# Sequential redesign of a minibinder against a Streptomyces CHAD domain

The target is the CHAD domain-containing protein from Streptomyces.

Target sequence: MRASQRDADTLTAFEPLRYGARHLLATAETKLAQLPQNTVQSRWVYQLGVLRDALDRLDELHERWLATQDALPTTARPGTADFDDPLAEHHAESWSYLDDWATHGKTLREINSAARKARSPLAPIPLPAPLRRTAARK

Starting binder sequence: MEFLEDMDFEELFLKALPFYIDYMKWLSRRRYSRDEESEEILEEMEEEFEYILKYLIRMLEREIERE

Modelled complex:
């Protein structure tokens, strides 16, 4: 059964993406820690925490699958219930953690955008002093 | 997805998540049913995901090289 073999291969293929997601998160956490306080939205700390917790749970789930797979009898192969049922359960739990990333992942783009603005805040556009001084007096 | 080449890894990963989540949901239903229609849907999703996954891995490699 083609889908059963492909399903098992999908878990192996997703492992680089978990690494990639961890890289994105670590990058955003570093950038957030370096941003001026007045550029930081208060929700970003909470949202990065949600993303981190989801990845930690995906890592735990992966380790649990490896342990399950190691404990299976040698007759449990893709296409048999002894293999396919635990794998389907793994998928059912996996998507719930990925949903947190779908909900909050745009926070990464927001932090990256803020970091780009902070890196080059004044270079291209000096504002006219008279206009700014007038606005500041009010 | 029209022009995956114009996306960095972060953008592509976040845009691909709904597809991957939907694929995982369909795979999890195999616990209850493996009828022909469901397996045809899974086969089509596997083909689409395989294409997206290869491109995601390529973009990830480029992302890491730049850093």

All structures and all binding outcomes described here are computed predictions; none has been measured.

## Trial 1: L14V/R30K

The starting design is the first reference, and L14V and R30K are introduced into helix 1 together. The modelled interface deteriorates sharply, and the reference stands. In the reference, binder L14 lies against target G105 and R109, while binder R30 touches A3, hydrogen-bonds to S4 and forms a salt bridge with D7. The model finds no reliable placement for the double mutant, so its contacts cannot be read. Valine is smaller than leucine and may fill less of the site, but the two mutations are not separated.

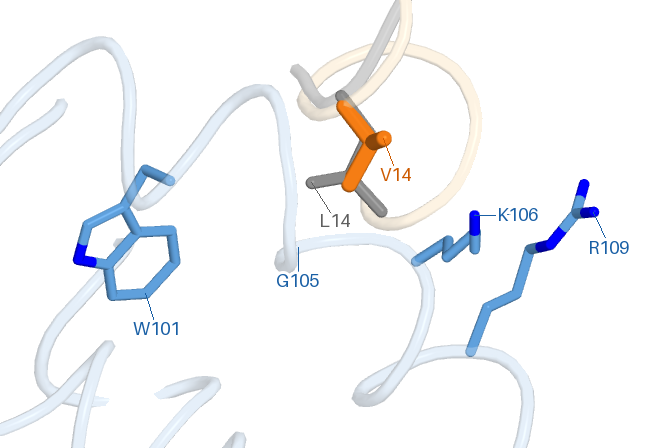
L14V, with the old side chain gray, the new one orange and target residues W101, G105, K106 and R109 blue. Each close-up shows one of several predicted models, with close polar atoms joined by dashes; the text follows the consensus of the predictions, so the two can differ.

## Trial 2: Y20E/S28L

Y20E and S28L also fall in helix 1. Predicted binding is greatly reduced, and the reference is kept. Binder Y20 rests on target F14 and L98, and binder S28 on H91 and A92. With both mutations the binder has no dependable modelled position. Placing a negative charge where an aromatic ring met nonpolar residues is a plausible cause, though S28L may contribute.

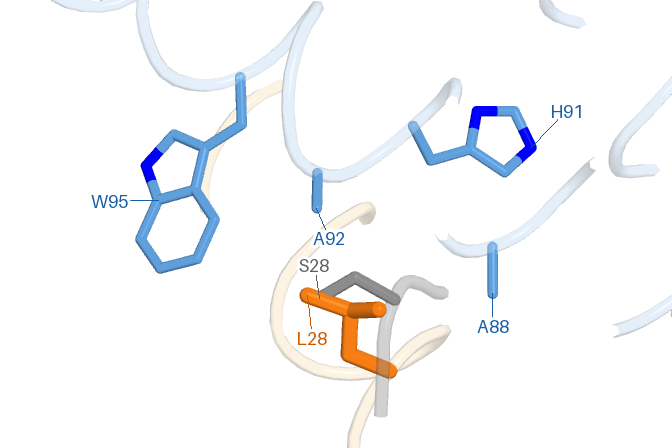
S28L in close-up, with target residues A88, H91, A92 and W95.

## Trial 3: E10G

This trial makes one mutation, E10G, in helix 1. Predicted binding is essentially unchanged, and the reference stays as it was. Binder E10 touches target L24, L108 and R109, with a salt bridge to R109 and hydrogen bonds to N112 and the backbone of R109. G10 keeps only a slight contact with L24. Elsewhere, binder E46 gains a salt bridge with target R6, which may offset part of the loss.

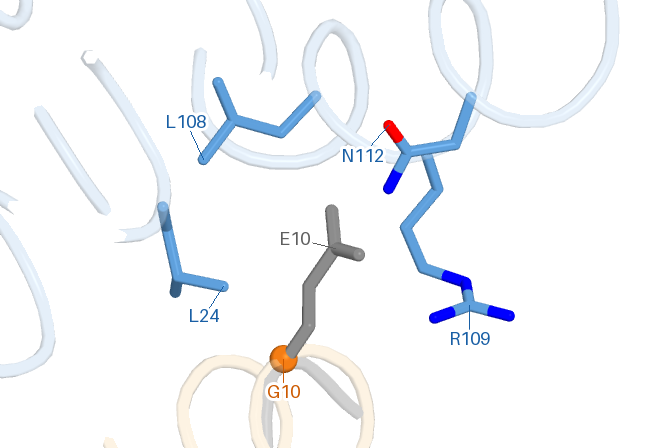
E10G in close-up, with target residues L24, L108, R109 and N112.

## Trial 4: L56Y

L56Y is a single mutation in helix 2. The modelled interface improves, and Y56 is carried forward in a new reference. Binder L56 touches only target L17; Y56 keeps that contact, adds P16 and hydrogen-bonds to the P16 backbone. Tyrosine probably suits this spot because it is both aromatic and polar. Nearby contacts shift too: binder F13 gains L17 and L24 and Y20 gains T10, while F9 loses L17, I21 loses W95 and L27 loses H91.

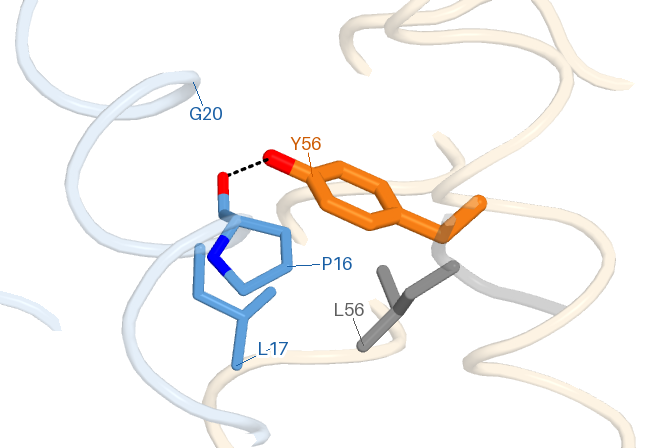
L56Y in close-up, with target residues P16, L17 and G20.

## Trial 5: E10D/F13Y

E10D and F13Y change two helix 1 positions. The predicted effect is strongly negative, and the reference is retained. Binder E10 now touches target L24, R109 and N112, and F13 sits among L17, A21, L24 and W101. The double mutant has no trustworthy modelled pose. The hydroxyl of tyrosine may be unwelcome in F13's largely nonpolar surroundings, but this trial alone cannot assign the loss.

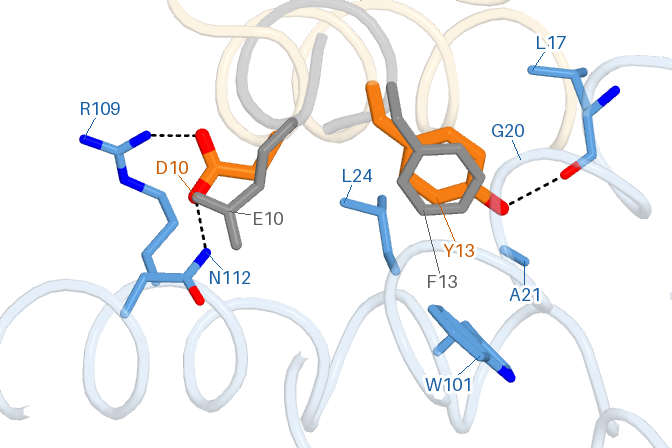
E10D and F13Y in close-up, with target residues L17, L24, W101, R109 and N112 among those drawn.

## Trial 6: E10H/S28Y/Y56I

E10H and S28Y in helix 1 are combined with Y56I in helix 2. Predicted binding drops steeply, and the reference does not change. Binder E10 touches target L24, R109 and N112, S28 makes slight contact with W95, and Y56 holds P16 and L17. The model cannot place the triple mutant with confidence. Isoleucine cannot make tyrosine's side-chain hydrogen bond to P16, one possible factor among three mutations.

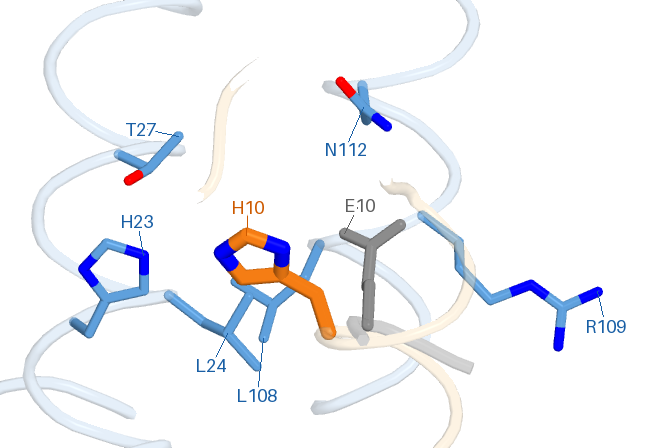
E10H, laid onto the earlier design's pose, with target residues L24, L108, R109 and N112 among those drawn.

## Trial 7: L14I/E63Q

L14I in helix 1 is paired with E63Q in helix 2. The modelled interface deteriorates, and the reference remains in place. Binder L14 lies against target G105 and R109, whereas I14 has only marginal contact with G105 and K106. Binder E63 touches and hydrogen-bonds to H23; Q63 keeps the contact without the hydrogen bond. The weaker fit of the branched side chain at position 14 may matter, but E63Q is not excluded.

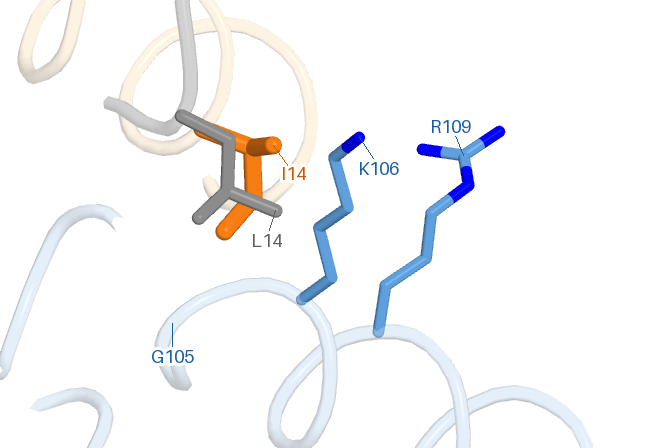
L14I in close-up, with target residues G105, K106 and R109.

## Trial 8: L17N/L27I

L17N and L27I are both helix 1 mutations. Predicted binding is severely reduced, and the reference is unaltered. Binder L17 touches target W101, and L27 touches R6 and D7. No reliable complex is modelled for the pair. Asparagine's polarity is a poor match for the W101 contact and may explain the loss, although L27I is present as well.

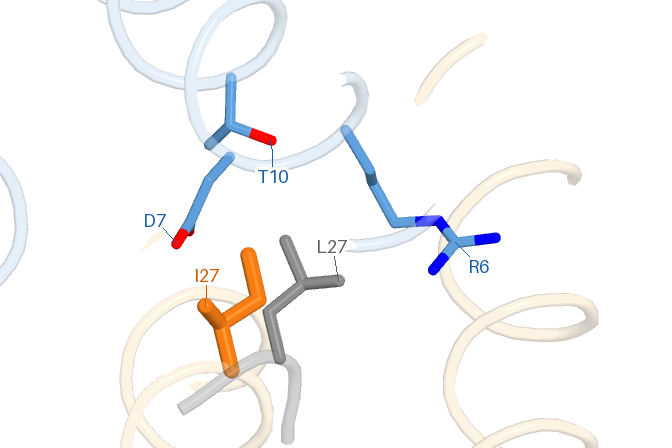
L27I in close-up, with target residues R6, D7 and T10.

## Trial 9: A16R/L60Q

A16R in helix 1 is joined by L60Q in helix 2. The predicted effect is again strongly negative, and the reference stays. Binder A16 only grazes target L17, while L60 rests on P16 and Y19. The variant's modelled placement is not dependable. A large charged side chain at 16 or a polar one at 60 could disturb these nonpolar contacts; the trial does not tell which.

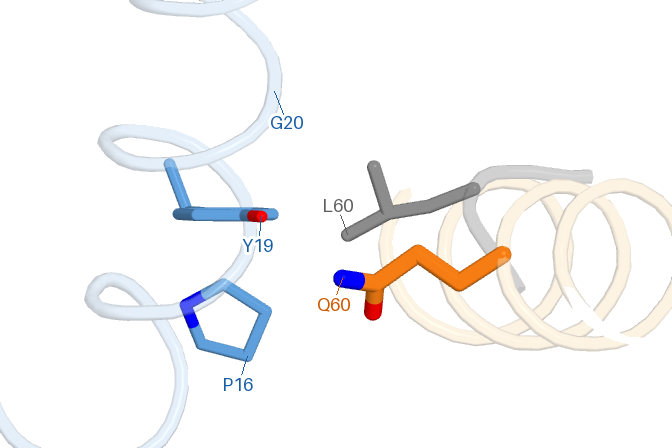
L60Q in close-up, with target residues P16, Y19 and G20.

## Trial 10: A16K/E46L/I64F

A16K in helix 1 accompanies E46L and I64F in helix 2. The modelled interface deteriorates markedly, leaving the reference as before. Binder A16 has a slight contact with target L17, E46 contacts R6 through a salt bridge, and I64 touches Y19. No confident arrangement emerges for the variant. E46L removes the charge that pairs with R6, a likely cost, but one that cannot be separated from the other two mutations.

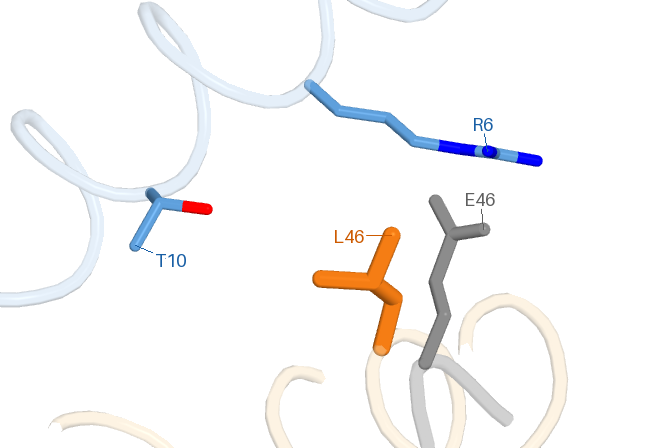
E46L, laid onto the earlier design's pose, with target residues R6 and T10.

## Trial 11: E10D/R34I

E10D in helix 1 is tested with R34I in the loop. Predicted binding is about the same, and the reference is kept. D10 still touches target L24 and R109, now with a salt bridge to R109 and a hydrogen bond to N112. Binder R34 has only a faint contact with M1, and I34 has no steady one. Aspartate keeps glutamate's negative charge, which probably helps it serve here. Since E10D is tolerated in this pair, suspicion in trial 5 shifts towards F13Y.

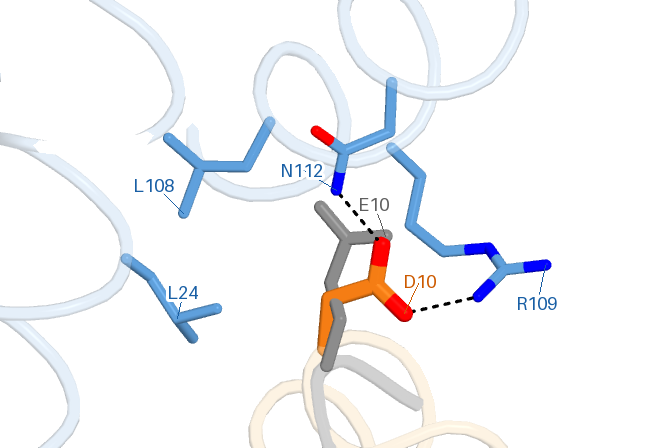
E10D in close-up, with target residues L24, L108, R109 and N112.

## Trial 12: M24R/L27I

M24R and L27I lie in helix 1. The predicted effect is positive, and both mutations enter the new reference. R24 keeps M24's contacts with target T10, H91 and W95 and adds hydrogen bonds to H91, its backbone and S94. I27 still touches R6 but loses D7, and binder E46 loses its contact with R6. The added polar contacts of R24 offer a likely reason for the gain, though the pair is not separated. L27I is evidently tolerable in this setting, which makes L17N the likelier problem in trial 8.

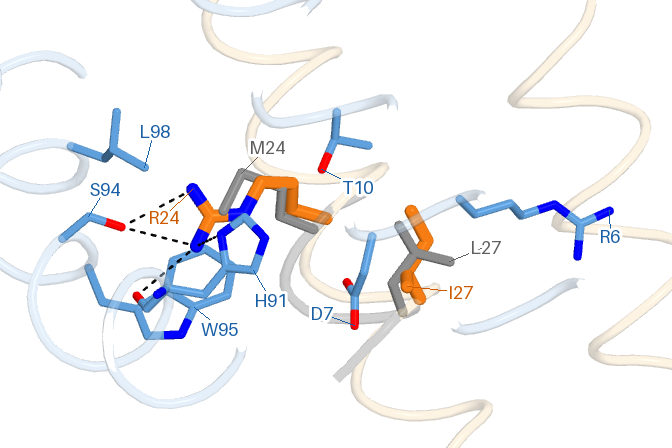
M24R and L27I in close-up, with target residues R6, T10, H91, S94 and W95 among those drawn.

## Trial 13: F13M/L60G

F13M in helix 1 is combined with L60G in helix 2. Predicted binding is greatly reduced, and the reference holds. Binder F13 sits among target L17, A21, L24 and W101, and L60 lies against P16 and Y19. The double mutant has no reliable pose. One mutation removes an aromatic ring and the other an entire side chain, so lost nonpolar contact is a reasonable but unapportioned explanation.

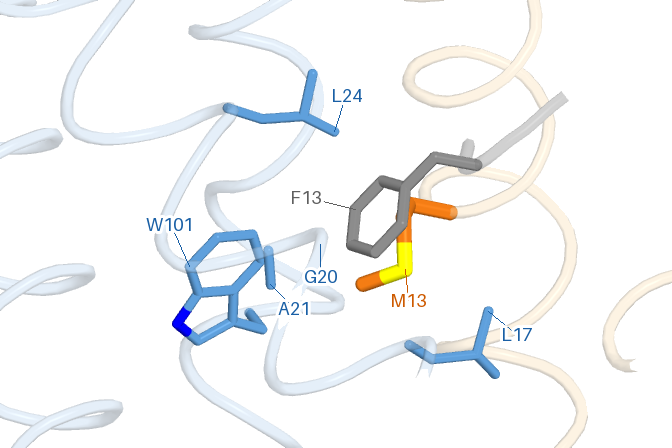
F13M in close-up, with target residues L17, G20, A21, L24 and W101.

## Trial 14: E10D

E10D is now made alone. Predicted binding is unchanged within the resolution of the comparison, and the reference keeps E10. Both side chains form a salt bridge with target R109 and a hydrogen bond to N112. The shorter aspartate retains L24 but gives up contact with L108. The shared negative charge probably accounts for the similar result.

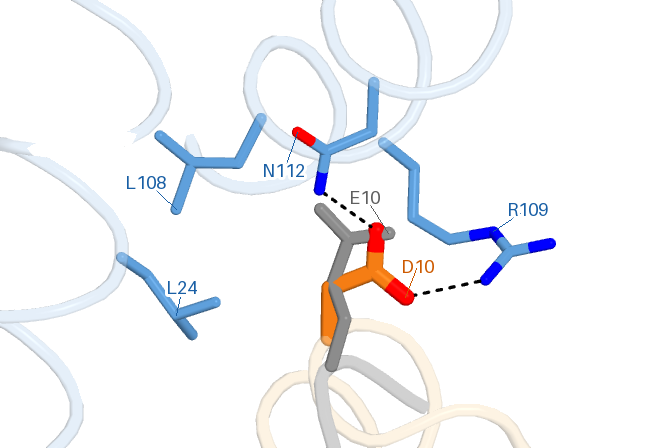
E10D as a single mutation, with target residues L24, L108, R109 and N112.

## Trial 15: E10D/P18Q/R30V

E10D, P18Q and R30V are all in helix 1. The modelled interface improves, and all three are carried into the new reference. D10 keeps the salt bridge with target R109 and the hydrogen bond to N112, but loses L24. Q18 gains a slight contact with A102, and position 30 has no steady contact before or after. Binder D8 loses its salt bridge with R109, F9 loses G20, and E63 loses its hydrogen bond to H23. Trial 14 shows that E10D alone does not bring the gain; P18Q, R30V or the combination must matter, and the contacts do not show how.

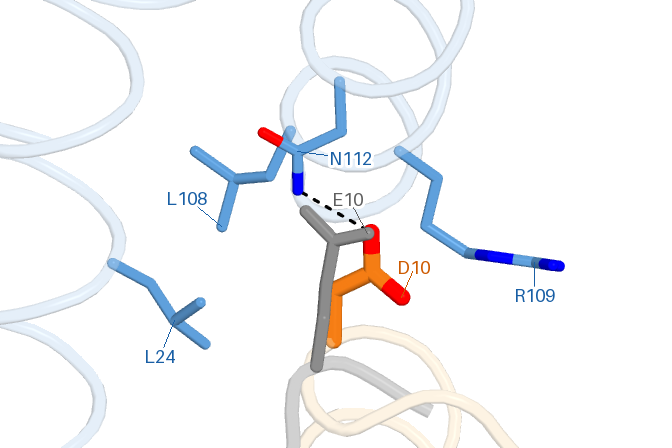
E10D within the triple mutant, with target residues L24, L108, R109 and N112.

## Trial 16: R31L/E43D

R31L in helix 1 is paired with E43D in helix 2. Predicted binding shows no clear change, and the reference remains. Binder R31 hydrogen-bonds to target S4 and forms salt bridges with D7 and D84; L31 instead touches A3 and D7. D43 gains a salt bridge with R6, the backbone of binder L42 hydrogen-bonds to R6, and V30 reaches A3. These gains may compensate for the lost charge pairing at position 31.

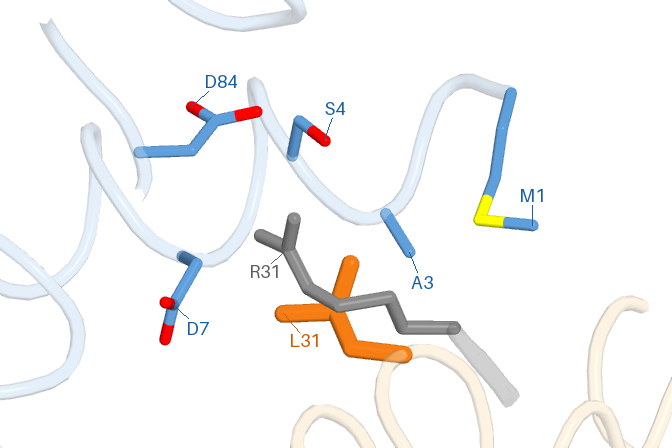
R31L in close-up, with target residues A3, S4, D7 and D84 among those drawn.

## Trial 17: D35T/E50K

D35T lies in the loop and E50K in helix 2. The predicted effect is neutral, and the reference is not replaced. Neither position has a steady target contact before or after mutation. That absence is consistent with the result, even though E50K reverses a charge.

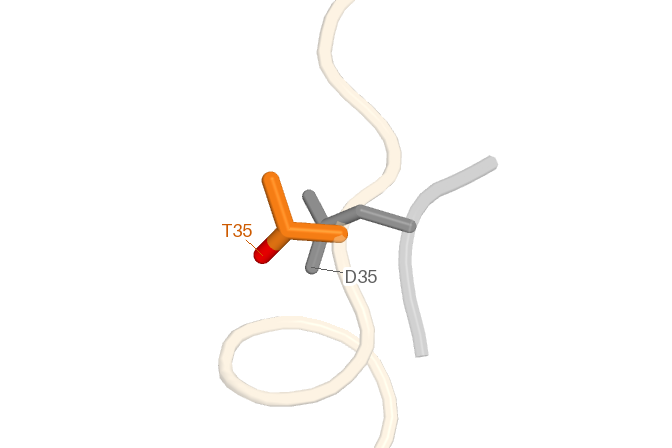
D35T in close-up, with no target residue near enough to be drawn.

## Trial 18: D10E/Y56T/L60Y

D10E in helix 1 is combined with Y56T and L60Y in helix 2. The modelled interface deteriorates sharply, and the reference survives. E10 touches target L24 and R109 but loses the salt bridge with R109 and the hydrogen bond to N112. T56 retains only a weak contact with L17, losing P16 and the hydrogen bond to its backbone. Y60 exchanges P16 for G20 and H23 while keeping Y19. Binder L53 gains L17, and I64 loses Y19. Threonine's smaller, non-aromatic side chain may contribute, but the three effects are not isolated.

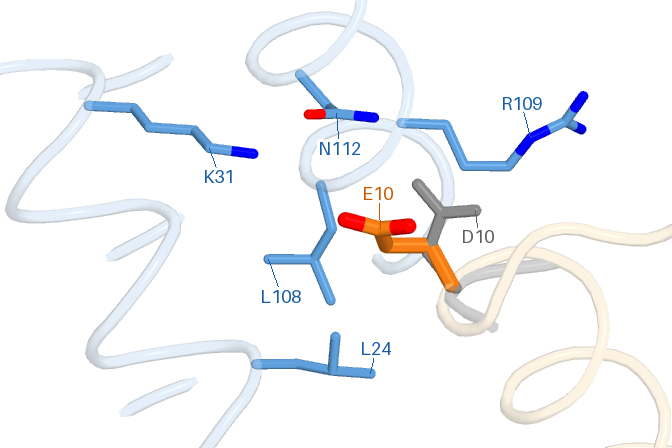
D10E in close-up, with target residues L24, L108, R109 and N112 among those drawn.

## Final design

The best design is the reference set in trial 15. It carries E10D, P18Q, M24R, L27I, R30V and L56Y, and its predicted binding is far better than that of the starting design.

Final binder sequence: MEFLEDMDFDELFLKALQFYIDYRKWISRVRYSRDEESEEILEEMEEEFEYILKYYIRMLEREIERE

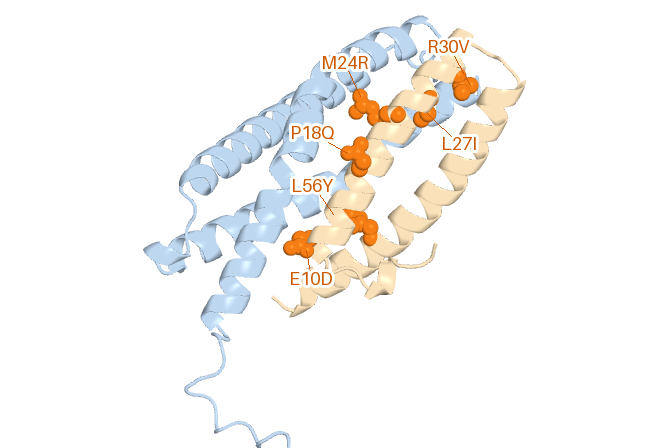
The whole final complex, with the target pale blue, the binder pale orange and the side chains that differ from the start as orange spheres.

## What this target wants from a binder

The predictions favor a nonpolar core on helix 1. F13 meets target L17, G20, A21, L24 and W101, L17 meets W101, and L14 lies by G105, K106 and R109. Every substitution tried at these positions accompanies a loss, always alongside another mutation, so keeping phenylalanine and the two leucines is the cautious choice. Y20 likewise merits an aromatic side chain, and glutamate there is best avoided.

On helix 2, tyrosine at 56 has the clearest support: it improves the prediction alone, contacting P16 and L17 and hydrogen-bonding to the P16 backbone. Leucine at 60 also looks worth keeping, since glutamine, glycine and tyrosine all appear in losing combinations.

Around the core, charge and polarity help in places. Arginine at 24 suits T10, H91, S94 and W95, although its gain came with L27I. An acid at 46 can pair with target R6. At 10, aspartate and glutamate perform alike when compared directly, and even glycine is tolerated in the starting design, so the contact with R109 seems useful rather than decisive. Arginine at 31 can pair with D7 and D84, yet leucine is tolerated alongside E43D.

The predictions advise against polar or charged replacements in the nonpolar core, and against large basic side chains at 16, though that last warning rests only on combined mutations. The benefit of P18Q and R30V remains unexplained, a reminder that contacts alone do not account for every predicted gain.